Fitting a nanobody to a DUF3168 domain-containing protein

The site on this DUF3168 domain-containing protein posed a mixed chemical problem. Its strands and loops displayed hydrophobic side chains among polar and charged ones, so a binder had to cover greasy surface while compensating any polar group it pulled away from water.

The target sequence was: MKSLTNELQYKIVQILRNDKDVQSFVDKRIFDQVPEDASFPYISIGSFDITTTPYDCFEIEDVSIQIDVWSRSVGFVEMREISHAVRHCLHNKDFELPNNAAILFIHQISRELRDPDGLTSHAALTFNAVVQIR

The starting binder, a nanobody, was: QVQLQESGGGLVQPGGSLRLSCAASGSTLNIIIMGWYRQVPGKERELVATILVFGDTKFADSARGRFTISRGNAKNTVYLQMNNLKPEDTAVYYCWSQEVGRRGEQTWGQGTQVTVSS

A model of the two together, with the target as the first chain:
Amino acid sequence: MKSLTNELQYKIVQILRNDKDVQSFVDKRIFDQVPEDASFPYISIGSFDITTTPYDCFEIEDVSIQIDVWSRSVGFVEMREISHAVRHCLHNKDFELPNNAAILFIHQISRELRDPDGLTSHAALTFNAVVQIR
Amino acid sequence: QVQLQESGGGLVQPGGSLRLSCAASGSTLNIIIMGWYRQVPGKERELVATILVFGDTKFADSARGRFTISRGNAKNTVYLQMNNLKPEDTAVYYCWSQEVGRRGEQTWGQGTQVTVSS
């Protein structure tokens, strides 16, 4: 079995890059490792935390995932629109991994931040990925 | 916080049928498993049936083939259709749910009595 977190990251990047609304804002700028000179706006894939949770009756992995949206547009409007597109294409939608594992993403919280440079708007989106391993 | 309310219990003759309903309210977004357990006085609660958010189901051997479980359109309601009921199915039936998250928080309903008797 391949790493669950690597499989999830690959799947998330595919979903985001194939979404028309996300593409319209960030094109293909969805990064695991953000280039130093990355053009704004962009999305970065943050940390994954696997929680060992005793789910009754089913083989379930619960993975907490942070997806970050970065913008240098004036105000929060662009950041919020990108965040909406990301939530829309992931939240409460069923997907599959190649090994017949089912995935459901559940959005938990969004936090809006202004970076210390005063120029960059940042939304930290937290999702749970519920993964059934069949 | 999640709250569960059962309905549909009652008295029925052997061979009869009942349909139990459970409605979840409160912060239901994170519920990923719902189902039914039952308890005979003096014994431990035992699984009857569960349904996963993906639609997969699991049944106790005693229920397999006679009971079905389904979720309502809003996914906040679960139903247990019990057919060909036997006296040994007499118990308090509890709705149960489990949430995604750190400890997989579980919630129990108050229970509904099912009595199978002539």

Residues are numbered sequentially along each chain, not by an antibody scheme. Every structure and every effect on binding was computed, not measured. The binder's three recognition loops, CDR1, CDR2 and CDR3, all met the target. Each design was made from the running best, initially this nanobody, and compared with it.

The first design carried V53G in CDR2, and predicted affinity fell. The binder's valine had rested against the target's L104, whereas glycine made no lasting contact. Removing the side chain probably uncovered hydrophobic surface and may also have loosened the loop. The edit was dropped.

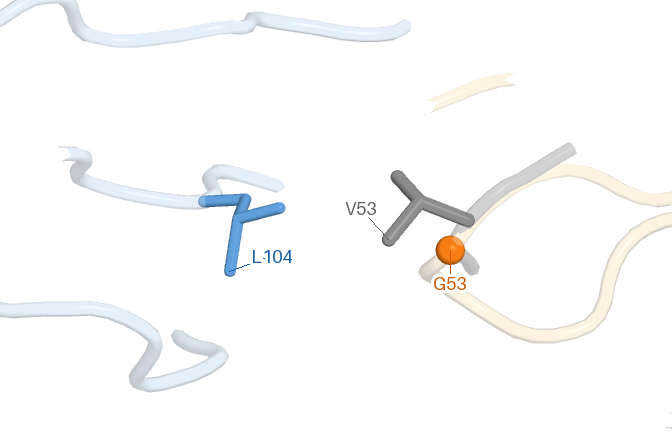
Binder edit V53G is shown near target L104, with the old side chain gray, the new one orange and target residues blue, as in all close-ups. Dashes in these pictures mark polar contacts in a single prediction; only those that persist from model to model count as bonds in the text.

L29Y in CDR1 and L52N in CDR2 together raised predicted affinity. L29 had only grazed the target's H91 and I106, but tyrosine lay against both and against target H107, whose backbone it hydrogen-bonded. N52 stayed on target F58, gave up target I60 and formed a hydrogen bond to target Q132, while the binder's I32 and I33 picked up I60. Either new polar pairing could have helped, and both edits entered the running best.

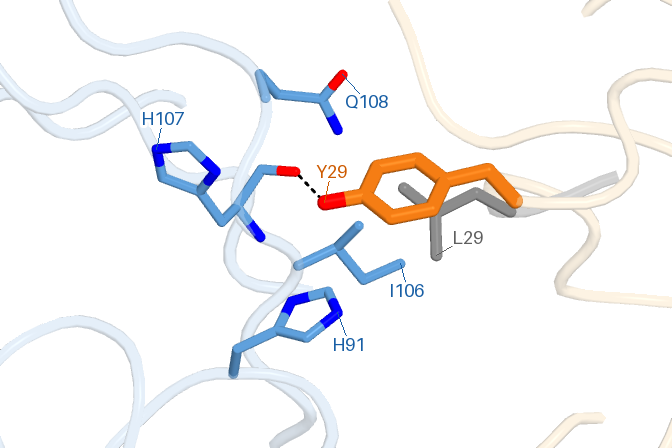
Binder edit L29Y is shown with target H91, I106, H107 and Q108.

With Y29K in CDR1 and F54R in CDR2, predicted affinity fell steeply. Y29 had covered the target's H91, I106 and H107, and F54 had occupied a largely hydrophobic patch formed by target A102, I103, L104, V130 and Q132. The variant could not be placed reliably, so its contacts were unknown. Flexible, charged side chains were plausibly poor substitutes for rings, and neither was kept.

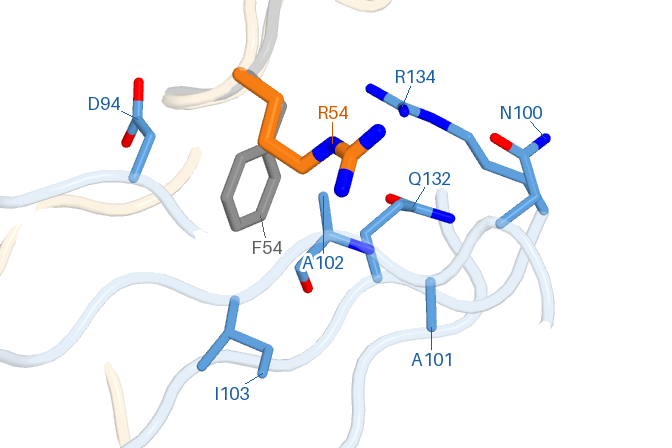
Binder edit F54R is overlaid on the earlier design's pose, near target A102, I103, Q132 and R134.

The CDR2 edit D56L lowered predicted affinity. The binder's aspartate had touched target F58 and formed a salt bridge with target R134. Leucine met target F58 and Q132 but could not pair with a charge. Farther away, binder Y29 lost target H107 and binder I32 lost target I60. The salt bridge seemed worth more than the added packing, and the aspartate stayed.

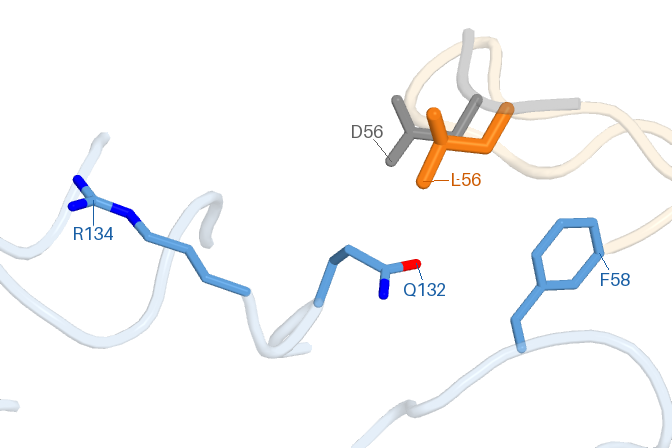
Binder edit D56L is shown with target F58, Q132 and R134.

Pairing F54M with T57D, both in CDR2, made predicted affinity fall. Methionine retained the target's A102, V130 and Q132 but missed I103 and L104, which the ring had reached. Binder position 57 only brushed target F58 before and after. A flexible chain may have filled the patch less well, although the added charge could also have mattered. Both edits were discarded.

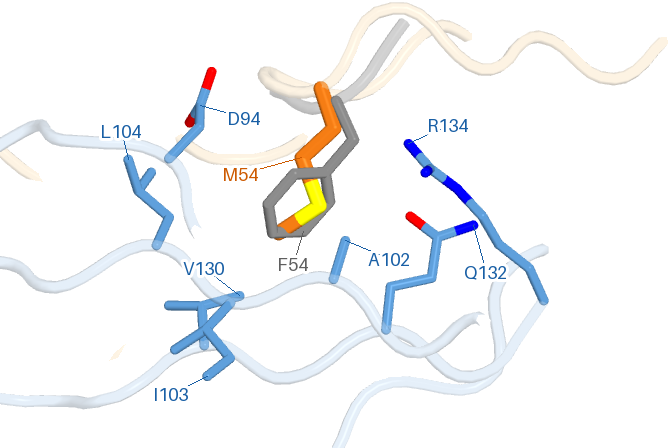
Binder edit F54M is shown with target A102, I103, L104, V130 and Q132.

F54D, alone in CDR2, brought a large fall in predicted affinity. Phenylalanine had covered the patch around the target's A102, L104 and V130, while the variant had no dependable placement. Burying a carboxylate against nonpolar groups is costly, and the nearby target D94 might have repelled it. This loss could be assigned to position 54 itself, and F54 remained.

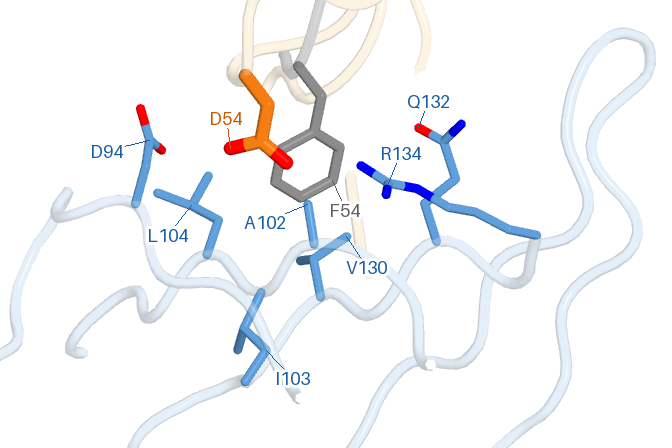
Binder edit F54D is shown with target D94, A102, I103, L104 and V130.

The next design combined I51P and V53K in CDR2, and predicted affinity dropped sharply. Proline lost isoleucine's faint contact with target F58. Lysine kept target L104 and hydrogen-bonded to target N92, and the binder's F54 backbone gained a bond to target R134. In CDR1, however, Y29 lost target H107 and N30 lost its hydrogen bond to target Q108. Proline may have distorted the backbone, but its effect was not isolated. Neither edit survived.

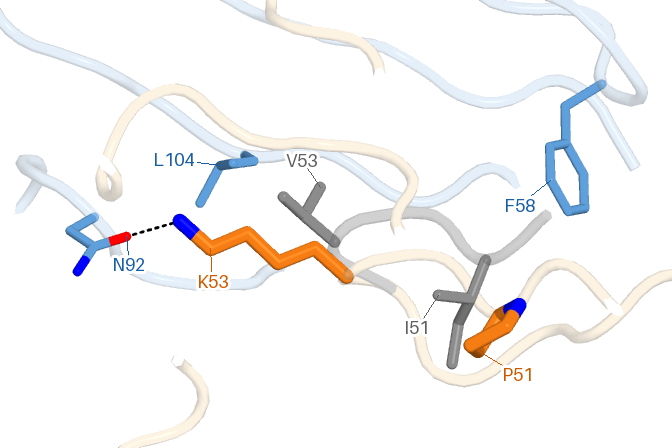
Binder edits V53K and I51P are shown with target F58, N92 and L104.

When F54M was joined by K58R in CDR2, predicted affinity fell a long way. Here methionine reached the same target residues as phenylalanine. Arginine preserved lysine's packing against target C57 and F58 and added a hydrogen bond to the C57 backbone, while binder I32 and I33 slipped off target I60. These modest changes did not readily explain so large a loss. The running best stood.

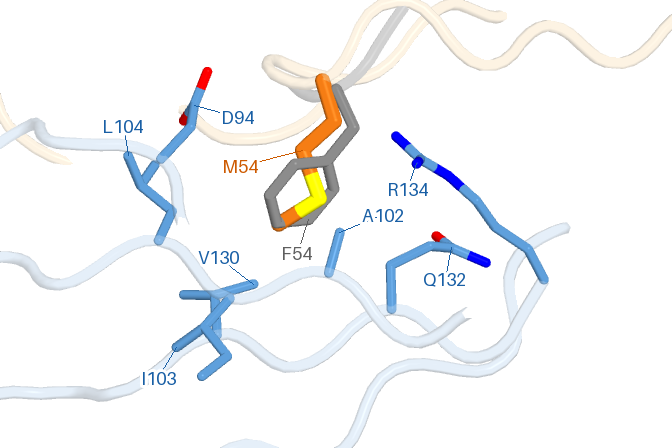
Binder edit F54M is shown among target A102, I103, L104, V130 and Q132.

N30Q in CDR1 with Q98I in CDR3 lowered predicted affinity greatly. The longer Q30 traded a hydrogen bond to target Q108 for packing against target L104 and I106, and I98 lay on target Y55 as glutamine had. Binder F54 gained target D94, but binder Y29 and I32 lost target H107 and Y55, respectively. A disturbed CDR1 was one possible cause, and both edits were set aside.

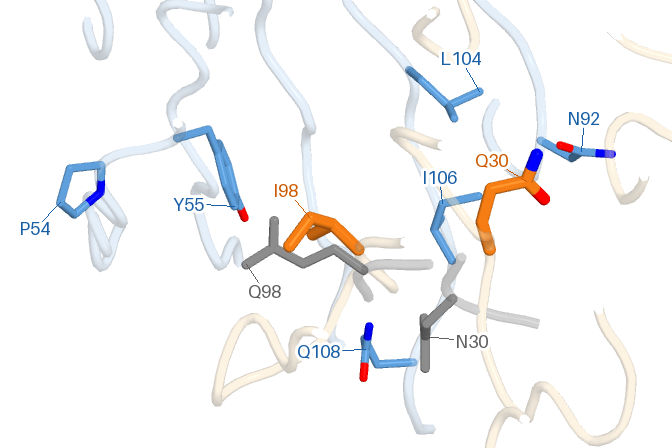
Binder edits Q98I and N30Q are shown with target Y55, L104, I106 and Q108.

With I51V and V53W in CDR2, predicted affinity rose. Position 51 still only skimmed target F58, whereas tryptophan kept valine's contact with target L104 and extended to target D94. Binder F54 also reached D94, and binder V100 met target I106, although Y29 lost target H91, I106 and its bond to the H107 backbone. The broad indole ring was a plausible source of the gain, but the edits were not separated. Both joined the running best.

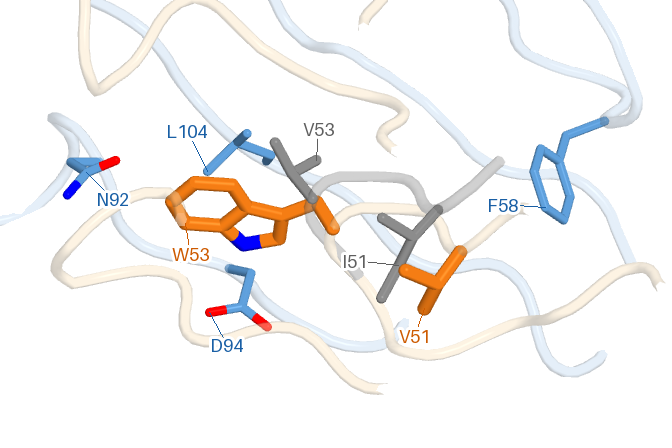
Binder edits V53W and I51V are shown with target F58, N92, D94 and L104.

W53F in CDR2 and V100F in CDR3 produced a steep fall in predicted affinity. F53 held target L104 but no longer reached target D94. F100 added target N128 to valine's partners, I106 and V130. The binder's framework residue L47 gained target C57, and its I33 lost target I60. This design alone could not show which edit was costly, and it was not carried forward.

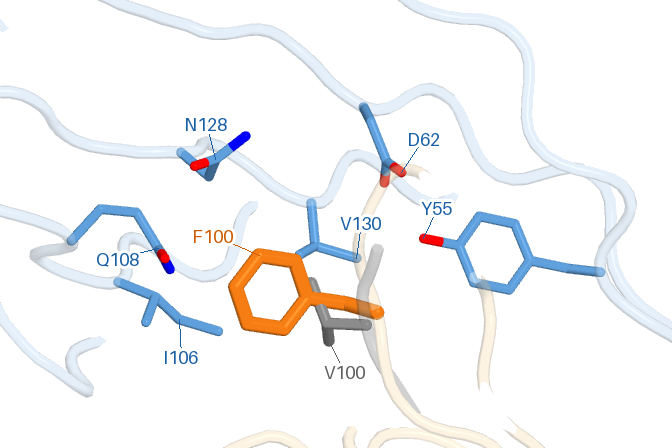
Binder edit V100F is shown with target I106, Q108, N128 and V130.

The CDR2 pair F54M and K58R returned, now alongside W53, and predicted affinity fell heavily. Methionine kept the target's D94 and A102 but lost I103, L104 and Q132. Arginine again bonded to the target's C57 backbone. Binder W53 spread onto target A102 and I103 and binder L47 met target C57, while the binder's D56 left target F58. Every design containing M54 had lost ground, suggesting a preference for the ring, though methionine was never tested alone. The pair was rejected.

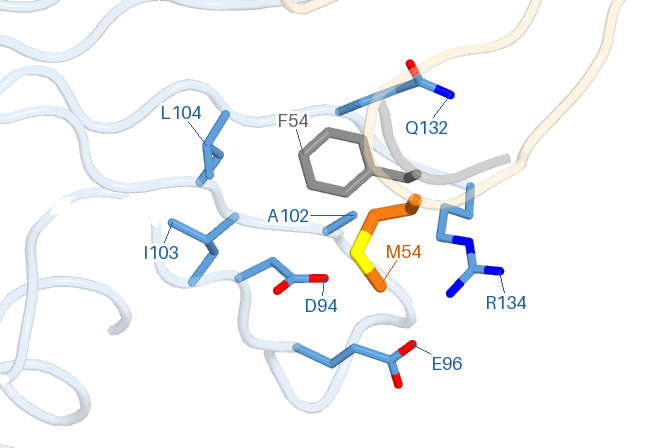
Binder edit F54M is shown with target D94, A102, I103, L104 and Q132.

Q98Y in CDR3 sent predicted affinity far down. In the running best, glutamine lay against target Y55 and hydrogen-bonded to the backbone of target P54 and D56. Tyrosine touched target T53 and Y55 but made neither bond. Binder I32, W96 and V100 also lost target Y55, D56 and I106, respectively. The bulky ring apparently could not replace an amide fitted to the target's backbone, so Q98 stayed.

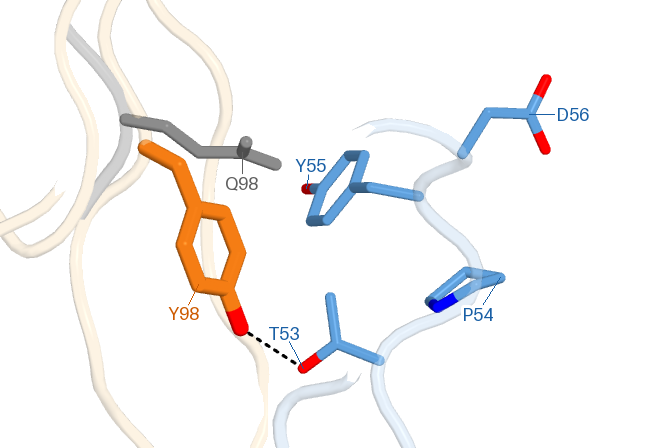
Binder edit Q98Y is shown with target T53, P54, Y55 and D56.

After T57S in CDR2 and E99D in CDR3, predicted affinity fell. Old and new side chains alike made only glancing contact, position 57 with target F58 and position 99 with target Y55. The contacts did not explain the result, and neither edit was retained.

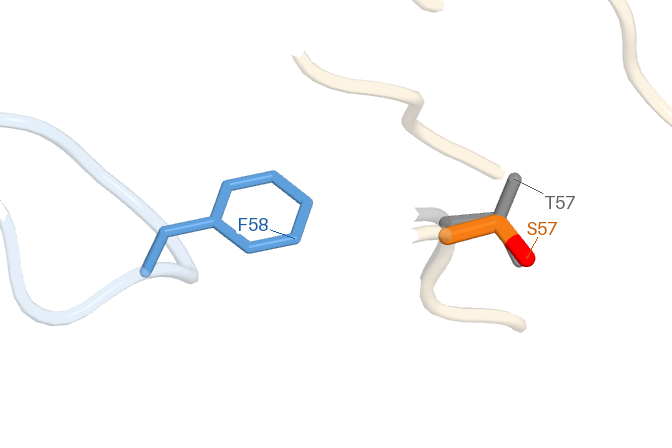
Binder edit T57S is shown with target F58.

V100F by itself in CDR3 raised predicted affinity. Phenylalanine kept the target's I106 and V130 and added Q108 and N128, probably covering the strands more fully than valine, and binder W53 gained a hydrogen bond to target D94. The edit was kept. This design differed from the earlier W53F and V100F design only at position 53, which tied that loss to W53F, perhaps because phenylalanine lacks tryptophan's reach and its hydrogen-bonding ring NH.

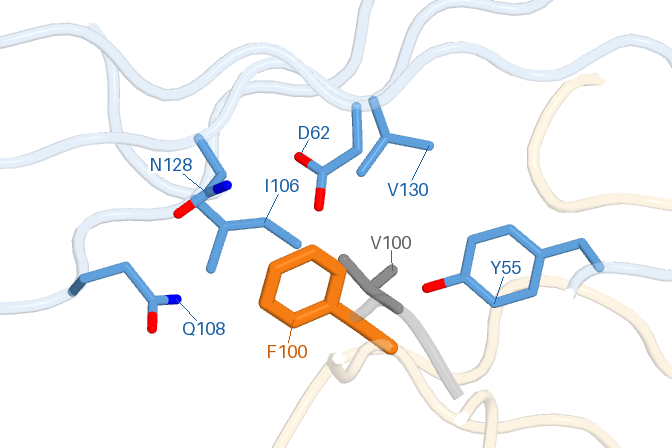
Binder edit V100F is shown among target I106, Q108, N128 and V130.

That design was the best overall, carrying L29Y, I51V, L52N, V53W and V100F. Its predicted affinity was far above that of the starting nanobody, and its interface was modelled with confidence.

Its sequence was: QVQLQESGGGLVQPGGSLRLSCAASGSTYNIIIMGWYRQVPGKERELVATVNWFGDTKFADSARGRFTISRGNAKNTVYLQMNNLKPEDTAVYYCWSQEFGRRGEQTWGQGTQVTVSS

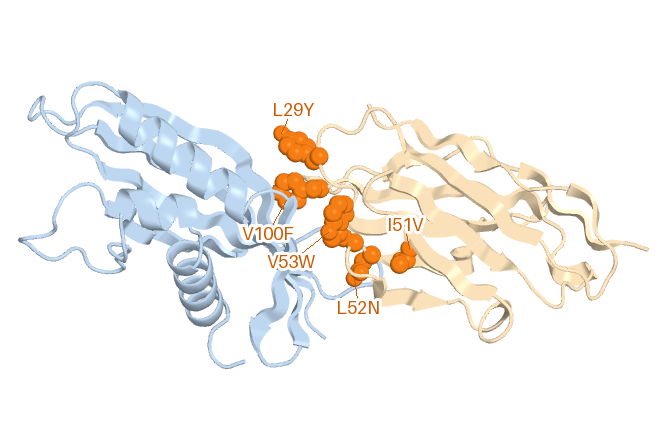
The whole final complex is shown with the target pale blue, the binder pale orange and the side chains that differ from the start as orange spheres.

The predictions favored a binder that laid aromatic side chains across the target's strands: tryptophan at 53 against target L104 and D94, phenylalanine at 54 on target A102, I103 and L104, and phenylalanine at 100 over target I106 and V130. They also favored matched polar partners, with the binder's D56 paired to target R134 and its Q98 bonded to the backbone around target Y55. Binder N52, bonded to target Q132, fitted this pattern, though it arrived together with Y29, which was no longer a main contact at the end. Binder N30 supplied another hydrogen bond, while I32, I33, T50, K58 and W96 lined the target loop from Y55 to F58.

The predictions disfavored shrinking position 53, putting charge at 54, and exchanging the polar side chains at 56 and 98 for greasier ones. Methionine at 54, proline at 51 and arginine at 58 were suspect, but appeared only in paired edits. Added bulk tended to raise predicted affinity where it extended existing hydrophobic packing, and to lower it where it replaced a side chain making a salt bridge or hydrogen bond.